A protein surface that mixes greasy side chains with polar and charged ones poses a double problem. A binder must cover the nonpolar atoms closely, yet leave each polar group either a partner or access to water. The target here, a response regulator receiver protein from Methylotenera, offered such a surface, built largely from helices and loops.

Target sequence: MSIKKSALKTLDLMTTTDVAKALGVTVRSVQLWVEQGALEGWKTPGGHRRITRASFNKFNANIAPNENKATTRLNVVVVEDSLAMQKLYRMTIESWQLPIDVKFVSNGCEGIIYVSQHTPDLLITDLKMPEMDGFAMLKSLRDVDDFSKMAIVVVTGMQAQEIEEKGGLPKGVRLYGKSPVPFWEMRELMQGLIDRKLEA

The starting design was a helical minibinder of 74 residues: SLLEEFKEDLNTFKKTMEGYIEILEDLIEKIKNADGKDREELIKELEQQMKNAKAVYEEEMKMLSKKLEKVKKE

Here is the predicted structure of the unmutated complex.
Amino acid sequence: MSIKKSALKTLDLMTTTDVAKALGVTVRSVQLWVEQGALEGWKTPGGHRRITRASFNKFNANIAPNENKATTRLNVVVVEDSLAMQKLYRMTIESWQLPIDVKFVSNGCEGIIYVSQHTPDLLITDLKMPEMDGFAMLKSLRDVDDFSKMAIVVVTGMQAQEIEEKGGLPKGVRLYGKSPVPFWEMRELMQGLIDRKLEA
Amino acid sequence: SLLEEFKEDLNTFKKTMEGYIEILEDLIEKIKNADGKDREELIKELEQQMKNAKAVYEEEMKMLSKKLEKVKKE
Repeated sequence: MSIKKSALKTLDLMTTTDVAKALGVTVRSVQLWVEQGALEGWKTPGGHRRITRASFNKFNANIAPNENKATTRLNVVVVEDSLAMQKLYRMTIESWQLPIDVKFVSNGCEGIIYVSQHTPDLLITDLKMPEMDGFAMLKSLRDVDDFSKMAIVVVTGMQAQEIEEKGGLPKGVRLYGKSPVPFWEMRELMQGLIDRKLEA
Repeated sequence: SLLEEFKEDLNTFKKTMEGYIEILEDLIEKIKNADGKDREELIKELEQQMKNAKAVYEEEMKMLSKKLEKVKKE
């Protein structure tokens, strides 16, 4: 009864709880993996399971590096009222063969609703939209702490002088022109966001 | 490899230009069914999209040419 977690570290052993915490899974999942032989472990006379760190490292190496890369996707919402422009965005982005999921919405209200429900990684929007002031939309989104980590890109035909006259853009918002849309720069931006998400 | 990257960039160029062609075709169809000020505005939009497509074509060809020069050095 006097041997505890410190003794486990000295003998280079892990509990099922230690493994579950390290992998971000339930203890039940770890127990099943030991029972199935995917993770090498045994029961002590007291009924507790023990896993060597070597077995954990081997198991983790086979899962963690490829699983994160294979499953991590950048979630993007594009606010664009032109269906033809939506198709241009879709065809171009899909051709990059990057792990990007893009949702298209046709107005700012739908954009705000989508952001509220899904918390995308990136919002792409115009400033001139039917029925909604893009400046007001961006200000509203930046005032919400839950969205402070979301990247915002404006793609607009509006001149820099006009933007300044209307009070400018919130801090951290990236601005691109629309004549033409600079897909080369957008690809680099999205790749950088993907890379950052993989590191988190 | 650089050559495989060039092929992928060429496919992106193809898809982007196909997107512009579809925009132009959609505008042409709308112009056929429009009159007056609506028609004039659509023709202006067609002209602008032709300029956009030309600018994209020129920039993409420039970038492809630069990539090809790197392939030659490999």

All structures and binding effects described here were computed, not measured. Each mutant was made from the working design, the best one so far, and compared with it.

Glu22→Asp shortened an acidic side chain in the binder's first helix. The starting design could not be placed reliably on the target, so Glu22 had no assignable partner. The Asp22 mutant was predicted to bind about as well, and the change was not kept. Its placement was also uncertain, and removing a methylene group while preserving the charge apparently mattered little.

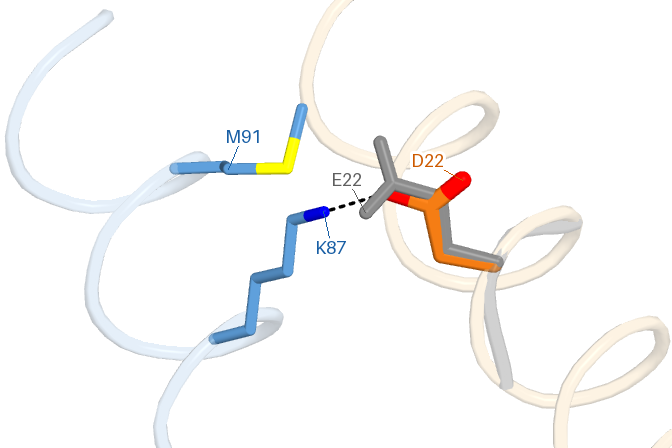
Binder Glu22→Asp is shown with target Lys87 and Met91, with the old side chain gray, the new one orange and target residues blue. Here and below, any dashes link polar atoms that lie close in one sampled model; only those that persist from model to model count as bonds in the text.

Asp9→Leu replaced another first-helix carboxylate, whose contacts were likewise unknown, with a branched hydrocarbon. In the prediction this was a wash, and Asp9 stayed. No dependable binding geometry emerged to explain why such different side chains fared alike.

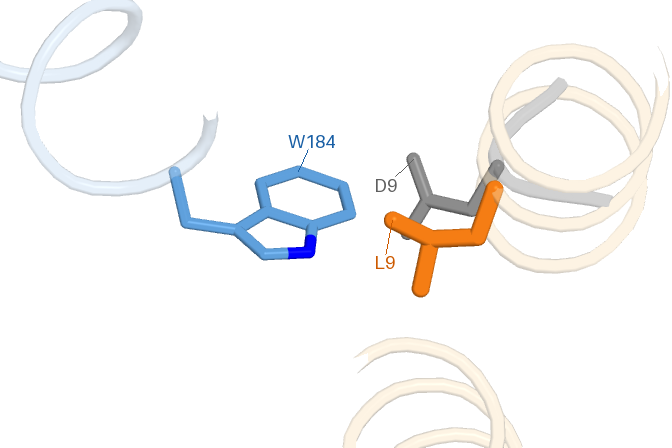
Binder Asp9→Leu is shown with target Trp184, the old binder overlaid on the new pose.

Lys15→Leu removed a positive charge from the same helix, at a position with no established partner. The computed verdict was that binding worsened, so Lys15 was retained. The mutant had no trustworthy contacts from which to read a cause.

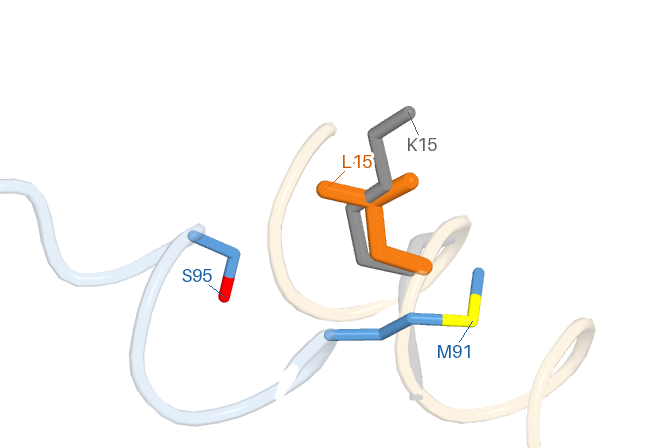
Binder Lys15→Leu is shown with target Met91 and Ser95.

Thr12→Gly deleted a small hydroxyl-bearing side chain whose neighbors on the target were undefined. Introducing glycine decreased the predicted affinity, and the change was dropped. The complex remained unresolved, but glycine offers no side chain to pack and tends to destabilize helices, and either effect could have contributed.

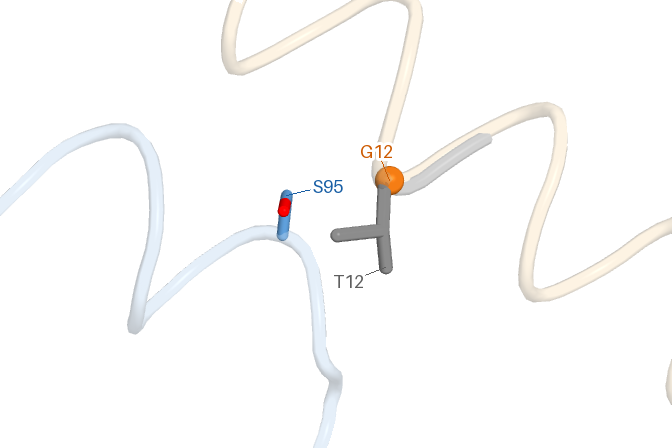
Binder Thr12→Gly is shown with target Ser95, the old binder overlaid on the new pose.

Asn52→Leu, in the binder's second helix, exchanged an amide with no assigned contacts for a nonpolar group of similar size. The modelled affinity moved downward, and leucine was not adopted. The amide's polarity may have been useful, although the mutant's position was too uncertain to confirm this.

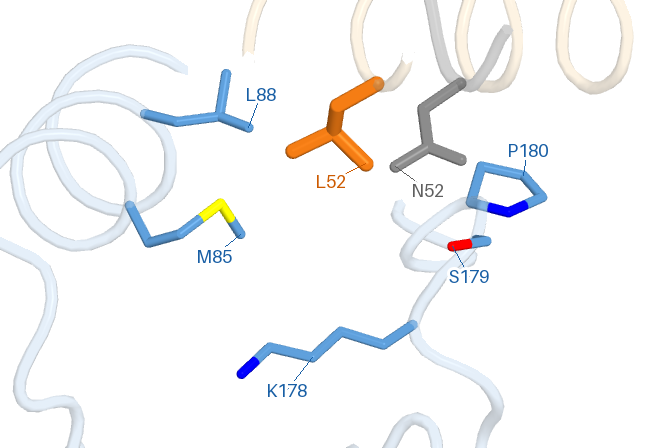
Binder Asn52→Leu is shown with target Met85, Leu88, Lys178, Ser179 and Pro180.

Asn52→Asp nearly preserved the shape of that same amide but made it an acid. According to the model, this weakened the interface, and Asn52 stayed. Again no reliable contacts were available. Since both a hydrocarbon and a carboxylate fell short, the position seemed to prefer a neutral polar group.

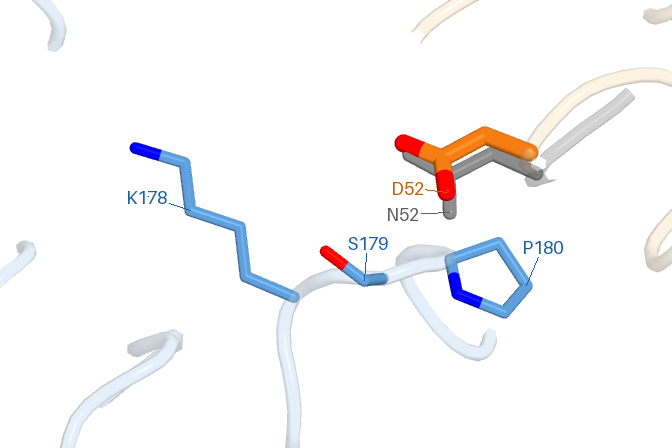
Binder Asn52→Asp is shown with target Lys178, Ser179 and Pro180.

Tyr20→His put a smaller, more polar ring in the first helix, where the tyrosine's partners were undetermined. The His20 mutant was predicted to bind worse and was set aside. A loss of nonpolar surface was a plausible cause, though no settled structure supported it.

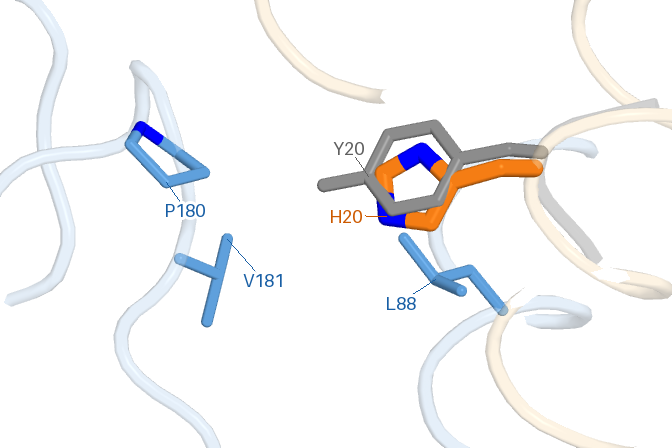
Binder Tyr20→His is shown with target Leu88, Pro180 and Val181.

Glu8→Ile and Glu60→Asp were made together, one in each helix, replacing glutamates with no defined contacts. The pair was predicted to be a large improvement, and this mutant became the working design. The binder now took up a well-defined position. Its Ile8 lay against target Gln97, while its Asp60 hydrogen-bonded to target Trp184 and packed against it. Isoleucine can cover the methylene groups of a glutamine, and a carboxylate can accept a hydrogen bond from an indole NH. Both were reasonable sources of the gain, but neither change was tested alone.

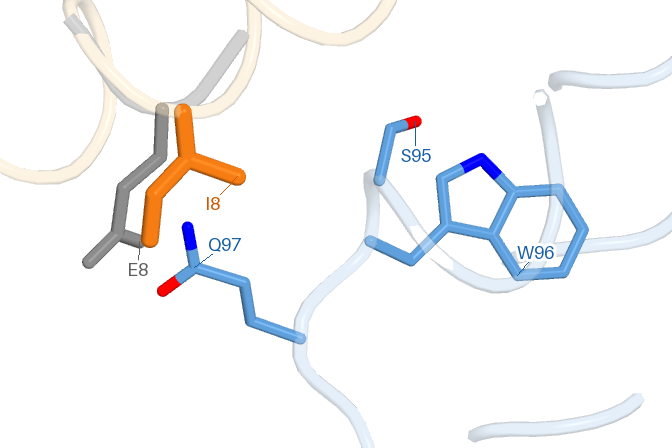
Binder Glu8→Ile is shown with target Ser95, Trp96 and Gln97, the old binder overlaid on the new pose.

Glu18→Tyr and Gln49→Trp added an aromatic ring to each helix. Binder Glu18 had only grazed target Met91, and binder Gln49 had just reached target Met85. Computed binding worsened sharply, and both changes were discarded. The binder no longer had a definite place on the target. Aromatic rings often pair well with methionine, but here one or both may have been too bulky for the edge of the interface.

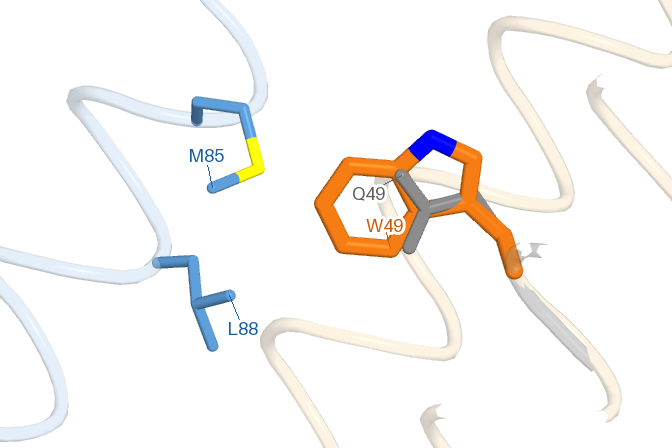
Binder Gln49→Trp is shown with target Met85 and Leu88, the mutant overlaid on the earlier design's pose.

Asp60→Tyr replaced the residue that hydrogen-bonded to and rested against target Trp184. Introducing tyrosine left the predicted affinity essentially unchanged, and the working design kept Asp60. Tyr60 merely brushed Trp184, with no hydrogen bond. That bond therefore appeared dispensable, a reminder that an attractive contact in a structure need not contribute much to binding.

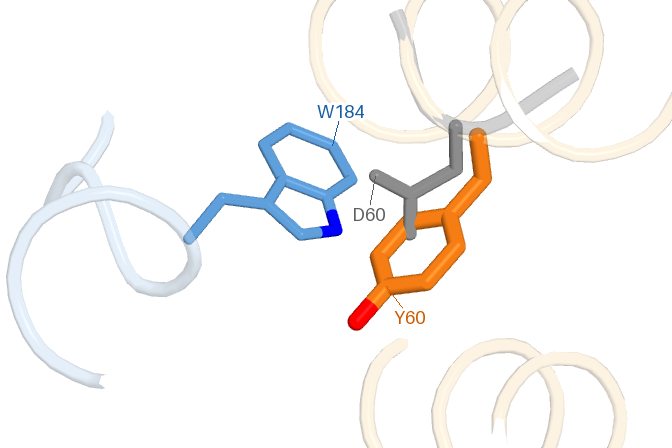
Binder Asp60→Tyr is shown with target Trp184.

Glu5→Asp and Tyr20→Phe trimmed a methylene and a hydroxyl from the first helix. Glu5 had made no lasting contact with the target, whereas Tyr20 had leaned on target Leu88. Under these changes the modelled affinity fell steeply, and neither was kept. The mutant could not be positioned with confidence. Its place at the interface made Tyr20 the more natural suspect, but its packing did not explain a need for the hydroxyl, and aspartate at position 5 could also have weakened the helix.

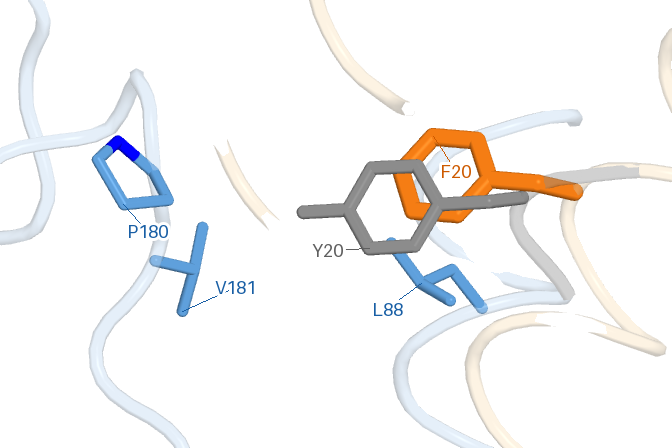
Binder Tyr20→Phe is shown with target Leu88, Pro180 and Val181.

Ala55→Ile enlarged a second-helix side chain that sat against target Pro180. The model indicated a stronger interface, and Ile55 was carried into the working design. The new residue met the same proline. A proline ring presents a nonpolar face, and isoleucine probably covered it more fully than alanine's methyl group could.

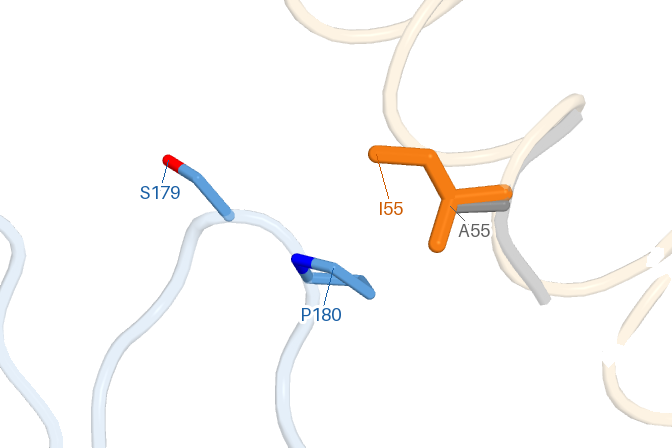
Binder Ala55→Ile is shown with target Ser179 and Pro180.

Thr12→Tyr altered a residue that hydrogen-bonded to target Ser95 and nestled against target Trp96 and Trp184. The Tyr12 mutant was predicted to bind far worse, so Thr12 remained. The ring touched target Thr92, Trp96, Phe183 and Trp184, but the bond to Ser95 was gone. Taken with the earlier glycine result, this suggested a site fitted to a small side chain with its hydroxyl near the backbone. Reaching more neighbors did not compensate.

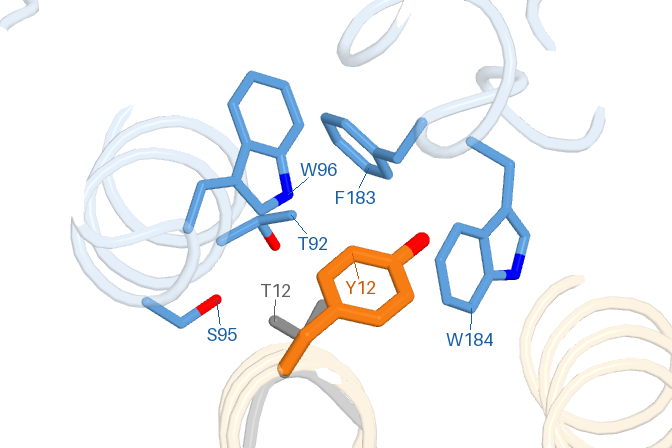
Binder Thr12→Tyr is shown with target Thr92, Ser95, Trp96, Phe183 and Trp184.

Gly19→Phe was combined with Ile55→Leu. Gly19, in the first helix, had lightly contacted target Leu88 and Met91, and Ile55 had covered target Pro180. The combination was predicted to be a severe setback and was rejected. No clear binding arrangement survived. Glycine may have let the binder and target helices approach closely, leaving no room for a phenyl ring, although the altered branching at position 55 could not be excluded as a cause.

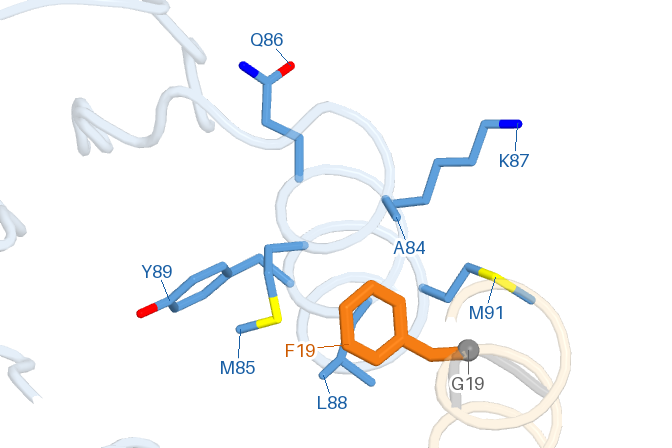
Binder Gly19→Phe is shown with the target stretch around Lys87, Leu88 and Met91, the mutant overlaid on the earlier design's pose.

Tyr20→Ile and Asn52→Phe removed a ring from one helix and added a ring to the other. Tyr20 had packed against target Leu88, and Asn52 against target Ser179 and Pro180. By computation, binding worsened greatly, and the working design stood. The mutant's contacts could not be established, nor the loss divided between its changes, but the result agreed with the earlier losses involving both positions.

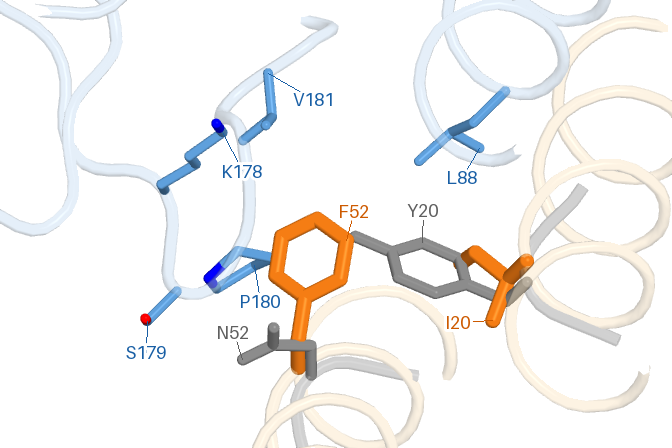
Binder Tyr20→Ile and Asn52→Phe are shown with target Leu88 and Lys178 through Val181, the mutant overlaid on the earlier design's pose.

Ile23→Val removed one carbon from a first-helix residue that lay against target Ala84 and Leu88. Introducing valine increased the predicted affinity, and the change was kept. Val23 retained both partners and also reached target Met85. The shorter side chain may have allowed the binder to settle more snugly onto this nonpolar patch.

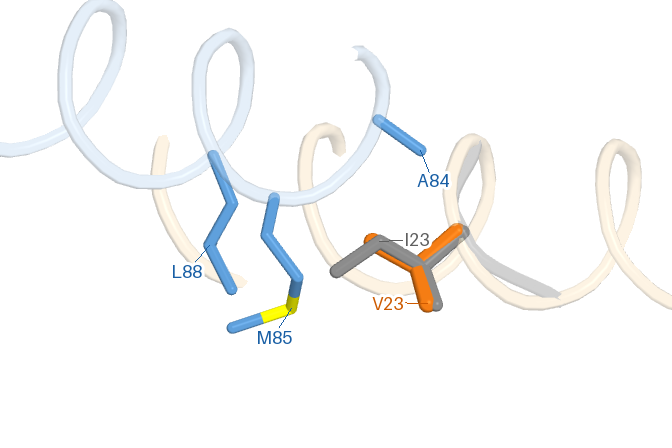
Binder Ile23→Val is shown with target Ala84, Met85 and Leu88, the old binder overlaid on the new pose.

The best design overall thus carried Glu8→Ile, Ile23→Val, Ala55→Ile and Glu60→Asp. It was predicted to bind far better than the starting design, with a confidently modelled interface.

Final sequence: SLLEEFKIDLNTFKKTMEGYIEVLEDLIEKIKNADGKDREELIKELEQQMKNAKIVYEEDMKMLSKKLEKVKKE

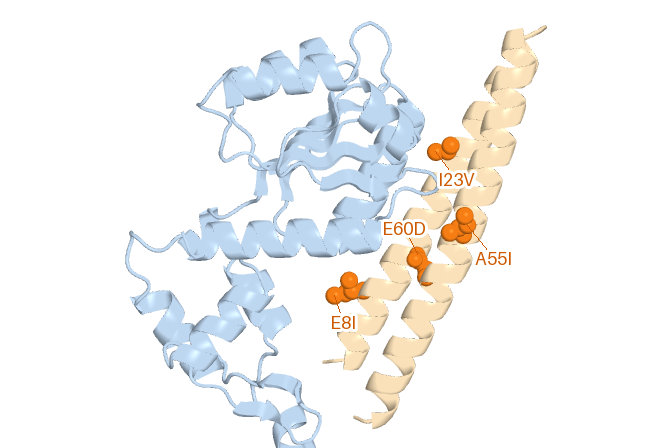
The whole final complex is shown with the target pale blue, the binder pale orange and the side chains that differ from the start as orange spheres.

For this target, the predictions favored aliphatic side chains sized to their sites: binder Val23 against target Ala84, Met85 and Leu88, and binder Ile55, alongside Val56, against target Pro180. They favored keeping the binder's small, hydroxyl-bearing Thr12 at target Ser95, Trp96 and Trp184, its aromatic Tyr20 at target Leu88, and its neutral, polar Asn52 at target Ser179 and Pro180. Binder Ile8 and Asp60, facing target Gln97 and Trp184, were favored as a pair, although position 60 also tolerated tyrosine. The modelled interface also included a hydrogen bond from binder Thr16 to target Thr92, and salt bridges from binder Asp9 and Glu22 to target Arg187 and Lys87, respectively, though their worth was not established.

The predictions argued against glycine or tyrosine at binder position 12, histidine at 20, leucine or aspartate at 52, and leucine in place of Lys15, which lay along target Met91 and Ser95. On the weaker evidence of paired changes, they also discouraged other replacements of binder Tyr20 and new aromatic rings at positions 18, 19, 49 and 52. Close fit was favored over sheer hydrophobic bulk.